The target is an anaerobic benzoate catabolism transcriptional regulator from Coriobacteriia, or possibly a single domain of that protein.

Target sequence: MKKQPNHAHNTEKQIRLGLRIKDLREERGLSQYACAPRLGMSRTYLADLECGRRNISFARLAAMAEGFDITLEELFKGV

The binder is a nanobody (VHH), with starting sequence: QVQLQESGGGVVGPGGSLRLACAFSGRTSRINSFAWFRQTPGEERDFVAAIFAKSDITSYGDFVEGRFTITRDNAKNTVNLQMNFLKPEDTADYYCAAMSPSTAKIGIDYWGQGTQVTVSS

Predicted complex (target, then binder):
């Protein structure tokens, strides 16, 4: 079975980012319902992101970092 | 603190347009973003649009489908929602909100009183 490194890394990064977003939200004691508007998105979009099911744009990443009041570097910690 | 007052609601036919305005005042230095929500009786508030205070990045709920535009007018201290191609499903009370950073354990939000938008045939 032949690996596809670039594709595998993108899928893995989406899952890791989703877990990081979930950790950041839970660390703040927020439900998805309360958190999502602060990140500029619907609850459903946030739920999909946390499960690694969305390919998020750079603009949305920047908005998310601003919503969490952290840097992009901090957002990607462990991703 | 922060005070918010919506205006611009009304009755319009399907396919019509309305422009909502949210006048804000008070201490906005801790406000991270402004947003619009909507609510129909018996349902939870639904996210419509947000604009972030530092970056001016905007975001929209999925149902917007490119029909609405949020803007900020620093000269007038307003956050505006231009609504085009309105549908009967857009009928709701529309609320402006100002939100602090998500680092707060209990999200302290400031809400306006709402303005009714009715789209009727």
């Amino acid at each position: 079975m032949k690996k596809q490194p670039n594709h595998a890394h993108n899928t893995e990064k989406q899952i890791r980012l989703g877990l990081r977003i979930k950790d950041l939200r839970e660390e703040r004691g927020l439900s998805q319902y309360a958190c999502a508007p602060r990140l500029g998105m619907s609850r459903t979009y946030l739920a999909d992101l946390e499960c690694g099911r969305r390919n998020i744009s750079f603009a949305r990443l920047a908005a998310m970092a601003e919503g969490f009041d952290i840097t992009l570097e901090e957002l990607f910690k462990g991703v | 603190q922060v005070q918010l007052q919506e205006s611009g609601g009304g009755v319009v036919g399907p396919g019509g347009s309305l422009r909502l305005a949210c006048a804000f005042s008070g201490r906005t230095s801790r406000i991270n973003s402004f947003a619009w929500f909507r609510q129909t009786p018996g349902e939870e508030r639904d996210f419509v649009a947000a604009i972030f205070a530092k970056s001016d990045i905007t975001s929209y709920g999925d149902f917007v489908e490119g029909r609405f535009t949020i803007t900020r007018d620093n000269a007038k201290n307003t956050v505006n929602l231009q609504m085009n191609f309105l549908k009967p499903e857009d009928t709701a009370d529309y609320y402006c909100a100002a939100m602090s950073p998500s680092t707060a354990k209990i999200g302290i939000d400031y809400w306006g009183q709402g303005t009714q938008v009715t789209v009727s045939s």

The site is a mostly helical surface. One stretch of the target runs from Tyr33 through Pro37 and Arg38 into a loop at Gly40, and another runs from Ala59 through Glu66 to Asp69. The nanobody meets it with its three CDR loops and part of its framework. Residues are numbered sequentially along each chain, without an antibody numbering scheme.

All structures are computed, and the effect of every mutation is inferred from those predictions rather than measured. Each trial mutates the best nanobody so far, called the parent.

## Trial 1: positions 53 and 99

Does A53W/M99E give better predicted affinity than the parent has? No, far poorer. In the parent, Ala53 in CDR2 grazes target Glu66, while Met99 in CDR3 rests against target Pro37 and Arg38. The variant cannot be placed reliably. Tryptophan may crowd its surroundings, or glutamate may be a poor substitute for a greasy side chain beside proline, but the pair does not separate these possibilities.

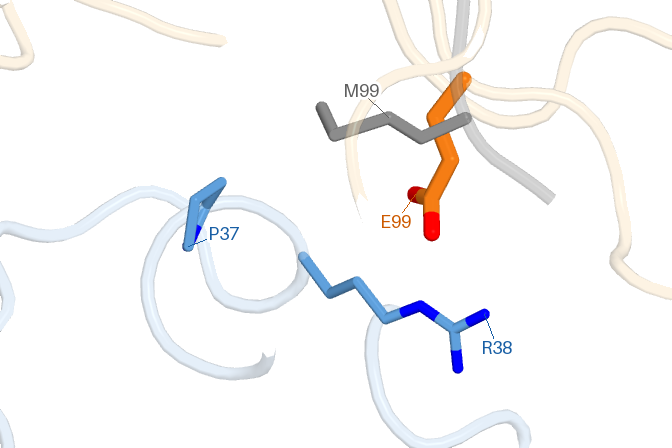
M99E beside target Pro37 and Arg38, with the old side chain gray, the new one orange and target residues blue. Only one of the repeated predictions is pictured each time, with dashes for its possible hydrogen bonds; only those that persist from model to model count as bonds in the text.

## Trial 2: positions 54 and 107

Is predicted binding gained or reduced with K54V/G107D? Neither; it is about unchanged. Val54 keeps the packing and backbone hydrogen bond that Lys54 makes with target Glu66, so these contacts do not need a positive charge. Where Gly107 only brushes target Arg38, Asp107 forms a salt bridge and lies against both Arg38 and Leu30. Binder Ser102 loses a hydrogen bond to target Gly67, which may offset that gain. The parent stays.

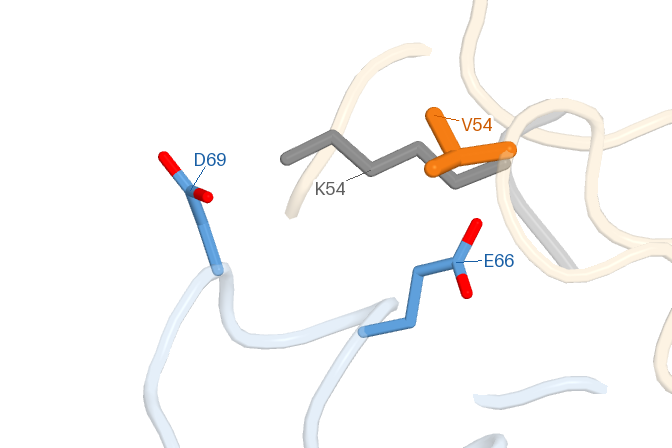
K54V with target Glu66 and Asp69.

## Trial 3: positions 32 and 55

How does N32H/S55D alter predicted recognition of the target? Recognition worsens greatly. The parent's Asn32, in CDR1, and Ser55, in CDR2, both hydrogen-bond to target Glu66, and the variant has no dependable binding position. Aspartate would put a negative charge beside that glutamate, and histidine may not reproduce asparagine's bonding geometry. Either could be responsible.

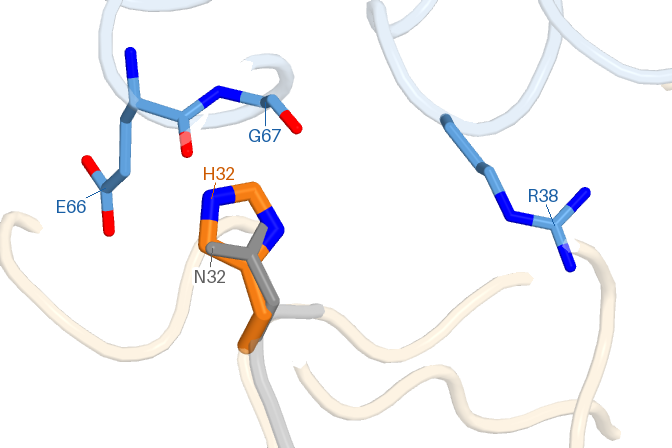
N32H laid onto the parent's pose, with target Arg38, Glu66 and Gly67.

## Trial 4: positions 52 and 55

Is F52Y/S55Y predicted to improve affinity? No, affinity is far poorer. Binder Phe52 nestles among target Arg38, Leu39, Gly40, Ala63 and Glu66, bridging both stretches of the site. Tyrosine adds a hydroxyl there, while Tyr55 puts a large ring in place of the small serine bonded to Glu66. No convincing complex emerges, so crowding is only a plausible explanation.

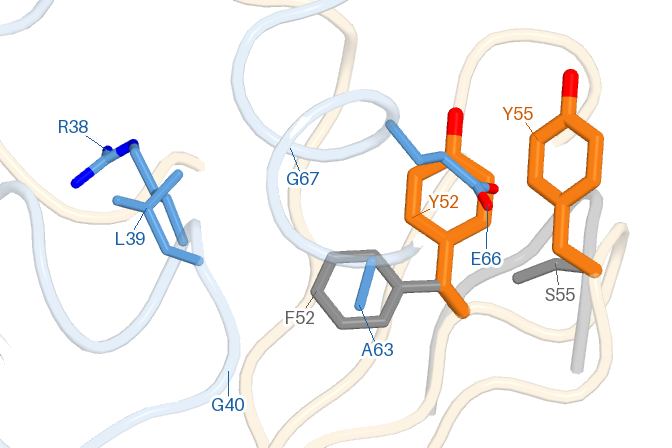
F52Y/S55Y laid onto the parent's pose, with target Arg38, Leu39, Gly40, Ala63, Glu66 and Gly67.

## Trial 5: position 105

Is modelled binding gained or reduced with K105G? Gained. Lys105 in CDR3 has only glancing contact with target Arg28, and Gly105 likewise skims Arg28, Gly29 and Leu30. Binder Ser102 gives up its contacts with target Gly67 and Phe68 and settles against Arg28. Glycine may help by removing a positive charge near that arginine, or by letting the loop rearrange. K105G is carried forward.

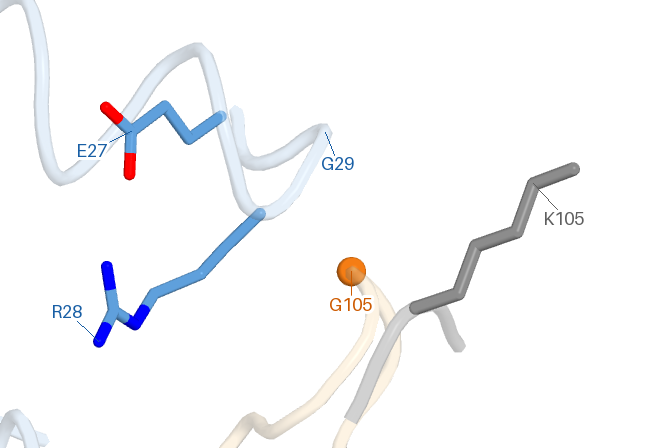
K105G with target Glu27, Arg28 and Gly29.

## Trial 6: positions 33 and 99

What does S33Y/M99L do to predicted recognition? Recognition becomes far worse. The parent's Ser33 sits at the edge of contact with target Arg38, and Met99 lies on Pro37 and Arg38. The variant's placement is uncertain. Tyrosine may be too large here, and branched leucine may fit less well than flexible methionine, although neither is tested alone.

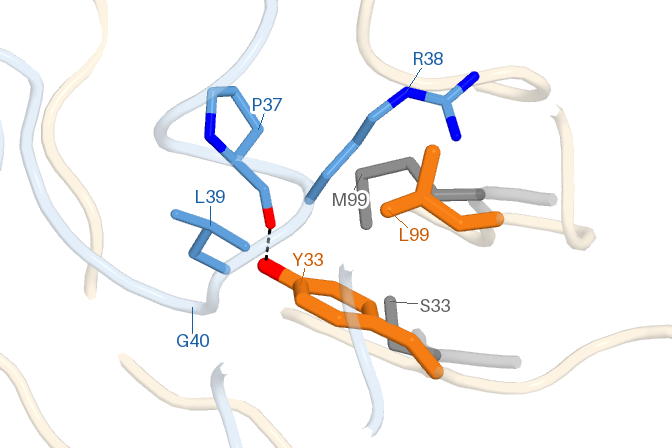
S33Y/M99L with target Pro37, Arg38, Leu39 and Gly40.

## Trial 7: positions 101 and 103

Does P101L/T103R give better expected affinity than the parent has? Yes, better affinity. Leu101 leans on target Asp69 just as Pro101 does. Thr103 grazes Asp69, whereas Arg103 makes no lasting contact, and binder Ser102 leaves target Arg28. These contacts do not explain the gain, though replacing proline could relax CDR3. Both mutations join the parent.

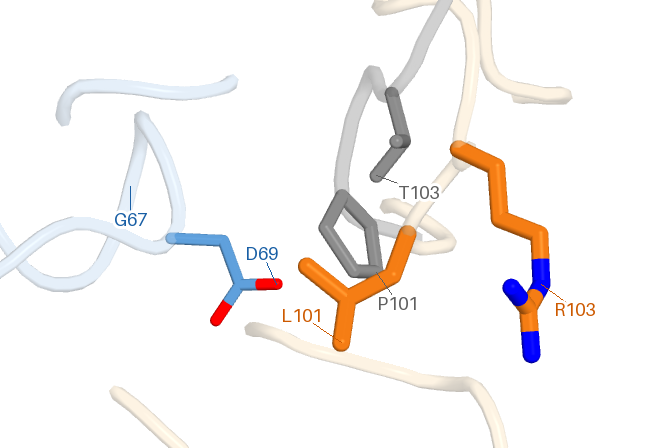
P101L/T103R with target Gly67 and Asp69.

## Trial 8: positions 105 and 107

Is computed binding gained or reduced with G105R/G107R? Reduced. Position 105 goes from skimming target Arg28 to having no stable contact. The parent's Gly107 makes a backbone hydrogen bond to target Arg38; Arg107 instead bonds to the backbone of Arg28 and touches Leu30, with its charge close to Arg38. Repulsion is a reasonable inference, consistent with the tolerated Asp107 and the benefit of removing Lys105.

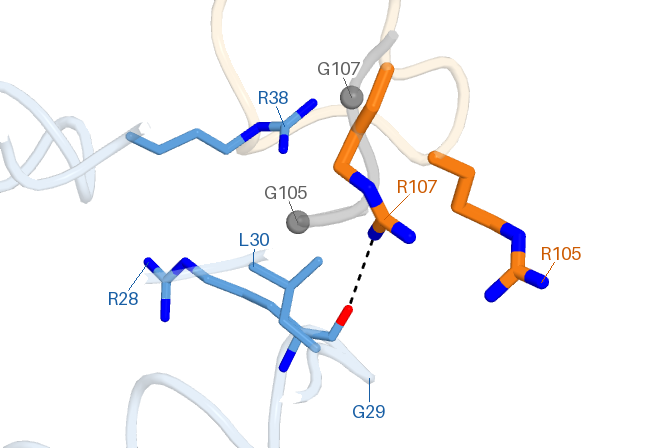
G105R/G107R with target Arg28, Gly29, Leu30 and Arg38.

## Trial 9: positions 57 and 99

How does I57Y/M99W alter modelled recognition? Recognition worsens sharply. Ile57 rests on target Ala62, while Tyr57 moves to Ala59, Arg60 and Ala63. Trp99 keeps methionine's contact with target Arg38 but loses Pro37. Binder Arg45 gains a backbone hydrogen bond to target Tyr33, but those from binder Tyr60 to target Arg60 and from binder Ser100 to target Arg38 disappear. The larger rings may shift the nanobody out of its close fit.

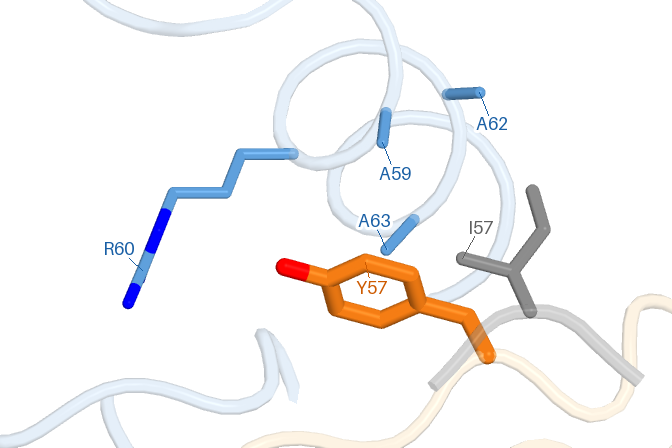
I57Y with target Ala59, Arg60, Ala62 and Ala63.

## Trial 10: positions 32 and 54

Does N32Y/K54N raise predicted affinity? No, it is far poorer. Asn32 hydrogen-bonds to the backbone of target Glu66; Tyr32 bonds to that of Arg38 instead and lies against Arg38, Glu66 and Gly67. Asn54 scarcely reaches Glu66, losing the backbone bond of Lys54. Binder Ser55 and Ser100 also lose backbone bonds, and Phe52 slips off target Leu39. The new packing apparently cannot compensate for the disrupted network around Glu66.

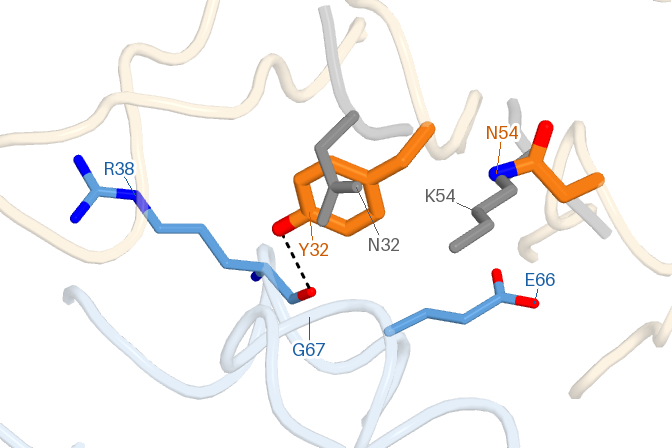
N32Y/K54N with target Arg38, Glu66 and Gly67.

## Trial 11: positions 100 and 109

Is predicted binding gained or reduced with S100I/D109S? Reduced. In the parent, Ser100 makes a backbone hydrogen bond to target Arg38, and Asp109 forms a salt bridge with it. Ile100 has no persistent contact, and short, neutral Ser109 only brushes the arginine. Both mutations loosen the hold on the same residue, which probably accounts for the decline.

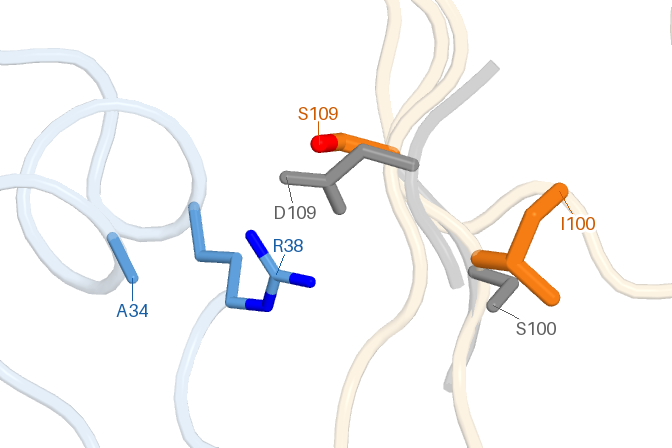
S100I/D109S with target Ala34 and Arg38.

## Trial 12: position 52

How does F52W alter predicted recognition? Recognition is far worse. The parent's Phe52 fits among target Leu39, Gly40, Ala63, Glu66 and Gly67, but with tryptophan no trustworthy arrangement is found. This mutation stands alone, so the loss belongs to position 52. The space seems to suit a plain phenyl ring and to exclude the larger indole.

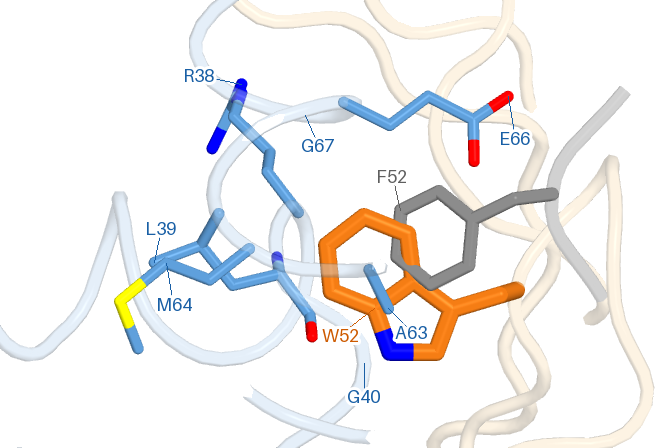
F52W with target Arg38, Leu39, Gly40, Ala63, Met64, Glu66 and Gly67.

## Trial 13: positions 53 and 59

Does A53L/S59I give better modelled affinity than the parent has? Yes, better affinity. Ala53 grazes target Glu66, whereas Leu53 makes a backbone hydrogen bond to it. Ser59 touches and hydrogen-bonds to target Gly40; Ile59 instead lies along Ala59, Arg60 and Ala63, whose methyl groups and arginine stem plausibly suit a nonpolar partner. Binder Glu44, Arg45 and Ile106 also gain contacts with target Arg43, Tyr33 and Arg38, respectively. Both mutations are kept, and their contributions cannot be separated.

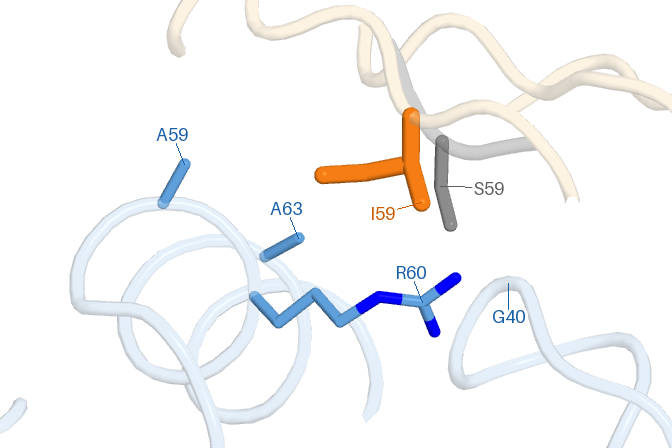
S59I with target Gly40, Ala59, Arg60 and Ala63.

## Trial 14: positions 50 and 101

Is expected binding gained or reduced with A50L/L101W? Greatly reduced. Ala50 only skims target Gly40, while Leu50 presses against Arg38. Trp101 abandons leucine's contact with target Asp69 for Arg28, Leu30 and Phe68. Binder Phe52 trades target Leu39 for Gly67, Phe47 leaves target Ser42, and Asn32 loses its bond to target Glu66. The added bulk seems to make new contacts by displacing more useful ones.

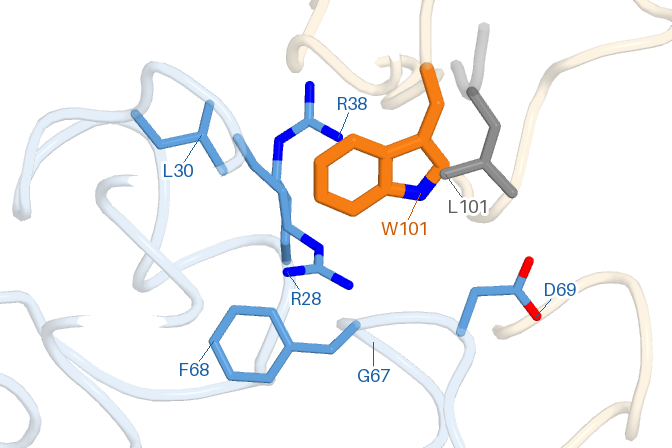
L101W, with the parent laid onto the new pose, beside target Arg28, Leu30, Arg38, Gly67, Phe68 and Asp69.

## Trial 15: positions 32 and 59

How does N32R/I59Q change computed recognition? Recognition worsens. Arg32 exchanges asparagine's bond to the backbone of target Glu66 for a salt bridge with Asp69. Gln59 keeps isoleucine's packing on target Arg60 and Ala63 and hydrogen-bonds to the backbone of Ala59. In CDR3, however, Ile106 leaves target Arg28 and Arg38, and Gly107 loses its bond to Arg38. These losses may outweigh the new polar contacts.

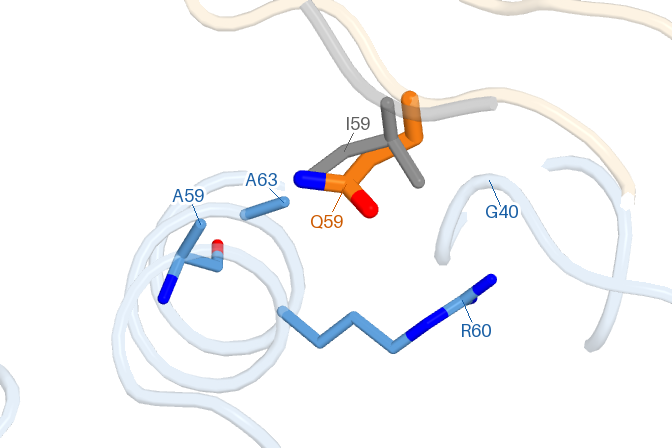
I59Q with target Gly40, Ala59, Arg60 and Ala63.

## Trial 16: positions 57 and 100

Is I57V/S100W predicted to improve affinity? No, affinity is far poorer. The smaller Val57 touches target Ala59 in place of isoleucine's Ala62. Trp100 retains serine's backbone bond to target Arg38, but binder Ile106 and Gly107 lose their hold on that arginine, and Ile106 also leaves Arg28. A bulky residue at 100 may distort CDR3, although the valine could share the blame.

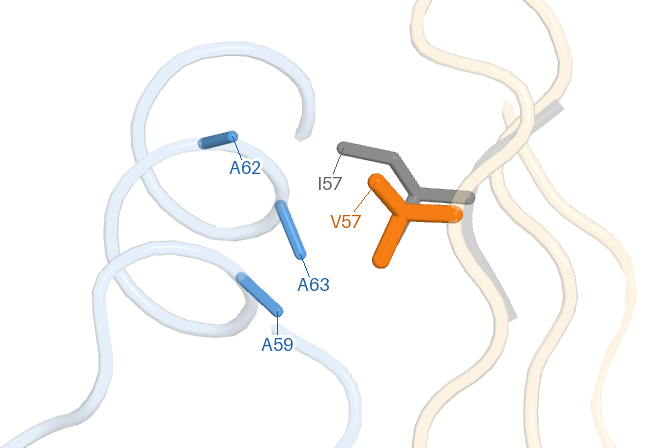
I57V with target Ala59, Ala62 and Ala63.

## Trial 17: positions 55 and 109

Is predicted binding gained or reduced with S55A/D109E? Reduced. Ala55 keeps the backbone bond to target Glu66 but lacks the hydroxyl for serine's side-chain bond. Glu109 preserves aspartate's salt bridge with target Arg38, yet binder Ser100 loses its bond to Arg38 and Ile106 leaves both Arg28 and Arg38. The missing hydroxyl, the longer acid or both may matter.

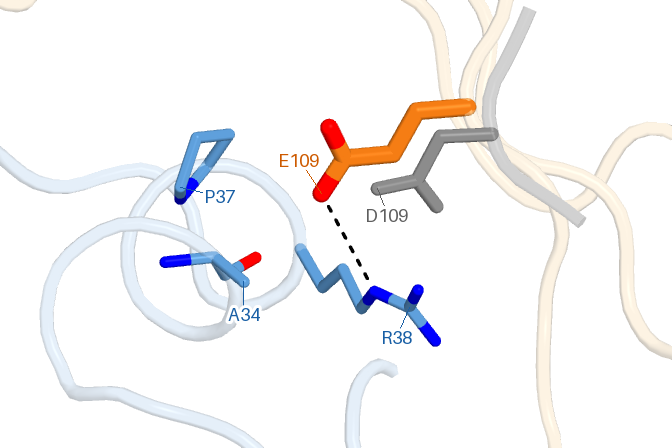
D109E with target Ala34, Pro37 and Arg38.

## Trial 18: positions 52 and 53

How does F52E/L53V alter modelled recognition? Recognition deteriorates greatly. In the parent, Phe52 fills the space bounded by target Arg38, Leu39, Gly40, Ala63 and Glu66, and the backbone of Leu53 bonds to Glu66. The variant has no well-defined position on the target. Glutamate would remove the ring and bring negative charge near Glu66, a likely cause given the sensitivity of position 52, though valine may contribute.

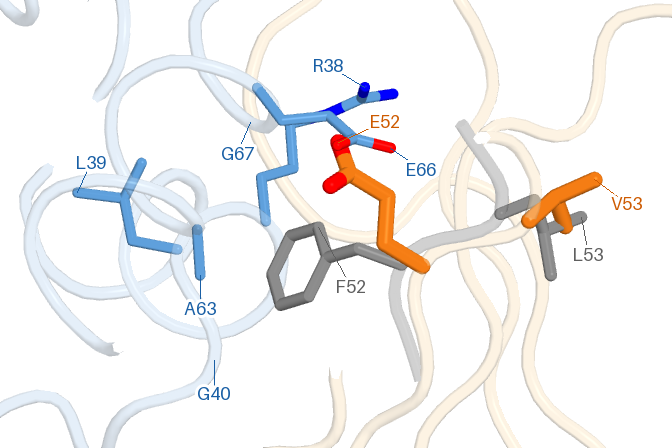
F52E/L53V laid onto the parent's pose, with target Arg38, Leu39, Gly40, Ala63, Glu66 and Gly67.

## Trial 19: positions 54 and 59

Does K54L/I59S give better predicted affinity than the parent has? No, far poorer. Leu54 preserves lysine's packing and backbone bond with target Glu66. Ser59 returns to target Gly40, giving up isoleucine's contacts with Ala59, Arg60 and Ala63. Binder Ile106 also leaves target Arg38, and Trp111 leaves target Pro37. Since the contacts at 54 survive, losing Ile59 is the likelier cause, though it is not isolated.

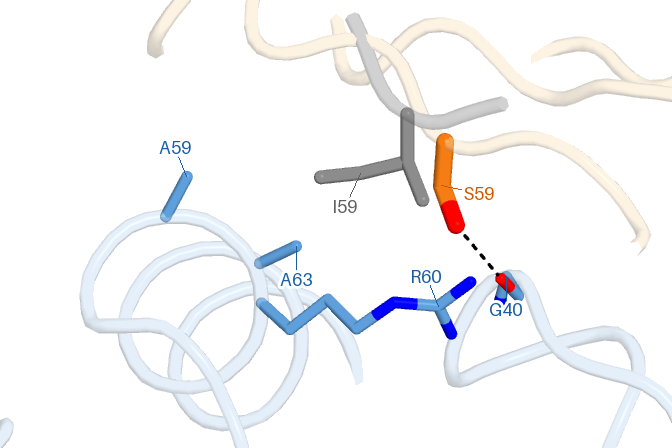
I59S with target Gly40, Ala59, Arg60 and Ala63.

## The resulting design

The best design overall comes from trial 13 and carries A53L/S59I/P101L/T103R/K105G. It is predicted to bind far better than the starting nanobody, with a confidently modelled interface.

Final sequence: QVQLQESGGGVVGPGGSLRLACAFSGRTSRINSFAWFRQTPGEERDFVAAIFLKSDITIYGDFVEGRFTITRDNAKNTVNLQMNFLKPEDTADYYCAAMSLSRAGIGIDYWGQGTQVTVSS

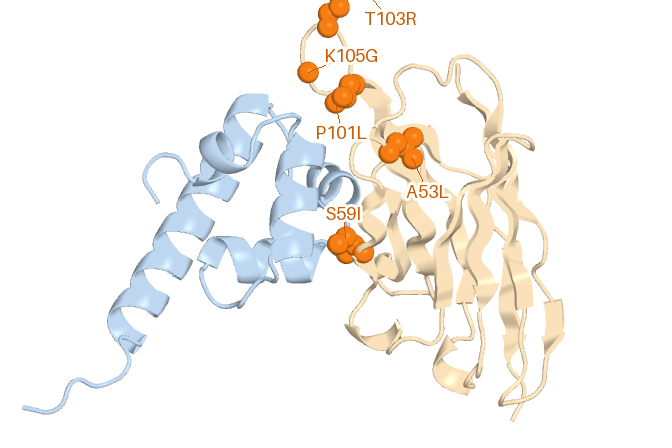
The whole final complex, with the target pale blue, the binder pale orange and side chains that differ from the start shown as orange spheres.

## What the target wants

The predictions favor a binder that holds target Arg38 and Glu66 together, with Phe52 seated between them. Around Glu66, they favor the small polar side chains of Asn32 and Ser55, supported by backbone bonds from positions 53 to 55. Around Arg38, they favor the short acid Asp109, flexible Met99, nonpolar Ile106, and small residues at 100 and 107, whose backbones bond to the arginine.

On the target helix spanning Ala59 to Ala63, the preferred partners are the medium-sized nonpolar side chains Ile57 and Ile59. Leucine is favored at binder positions 53 and 101 and glycine at 105, while Arg103 is retained without a clear interface role. The framework completes the modelled interface: Phe37 and Trp111 cover target Pro37, Phe47 lies along the Gly40 loop, Arg45 meets Tyr33, and Glu44 and Asp62 pair with target Arg43 and Arg54.

The predictions argue against replacing Phe52, adding positive charge at 105 or 107, and introducing large rings around the centre of the interface. They also disfavor new contacts that cost the existing hold on Arg38 or Glu66. Only K105G and F52W are tested singly, so the other side-chain preferences are inferences from paired mutations and modelled contacts.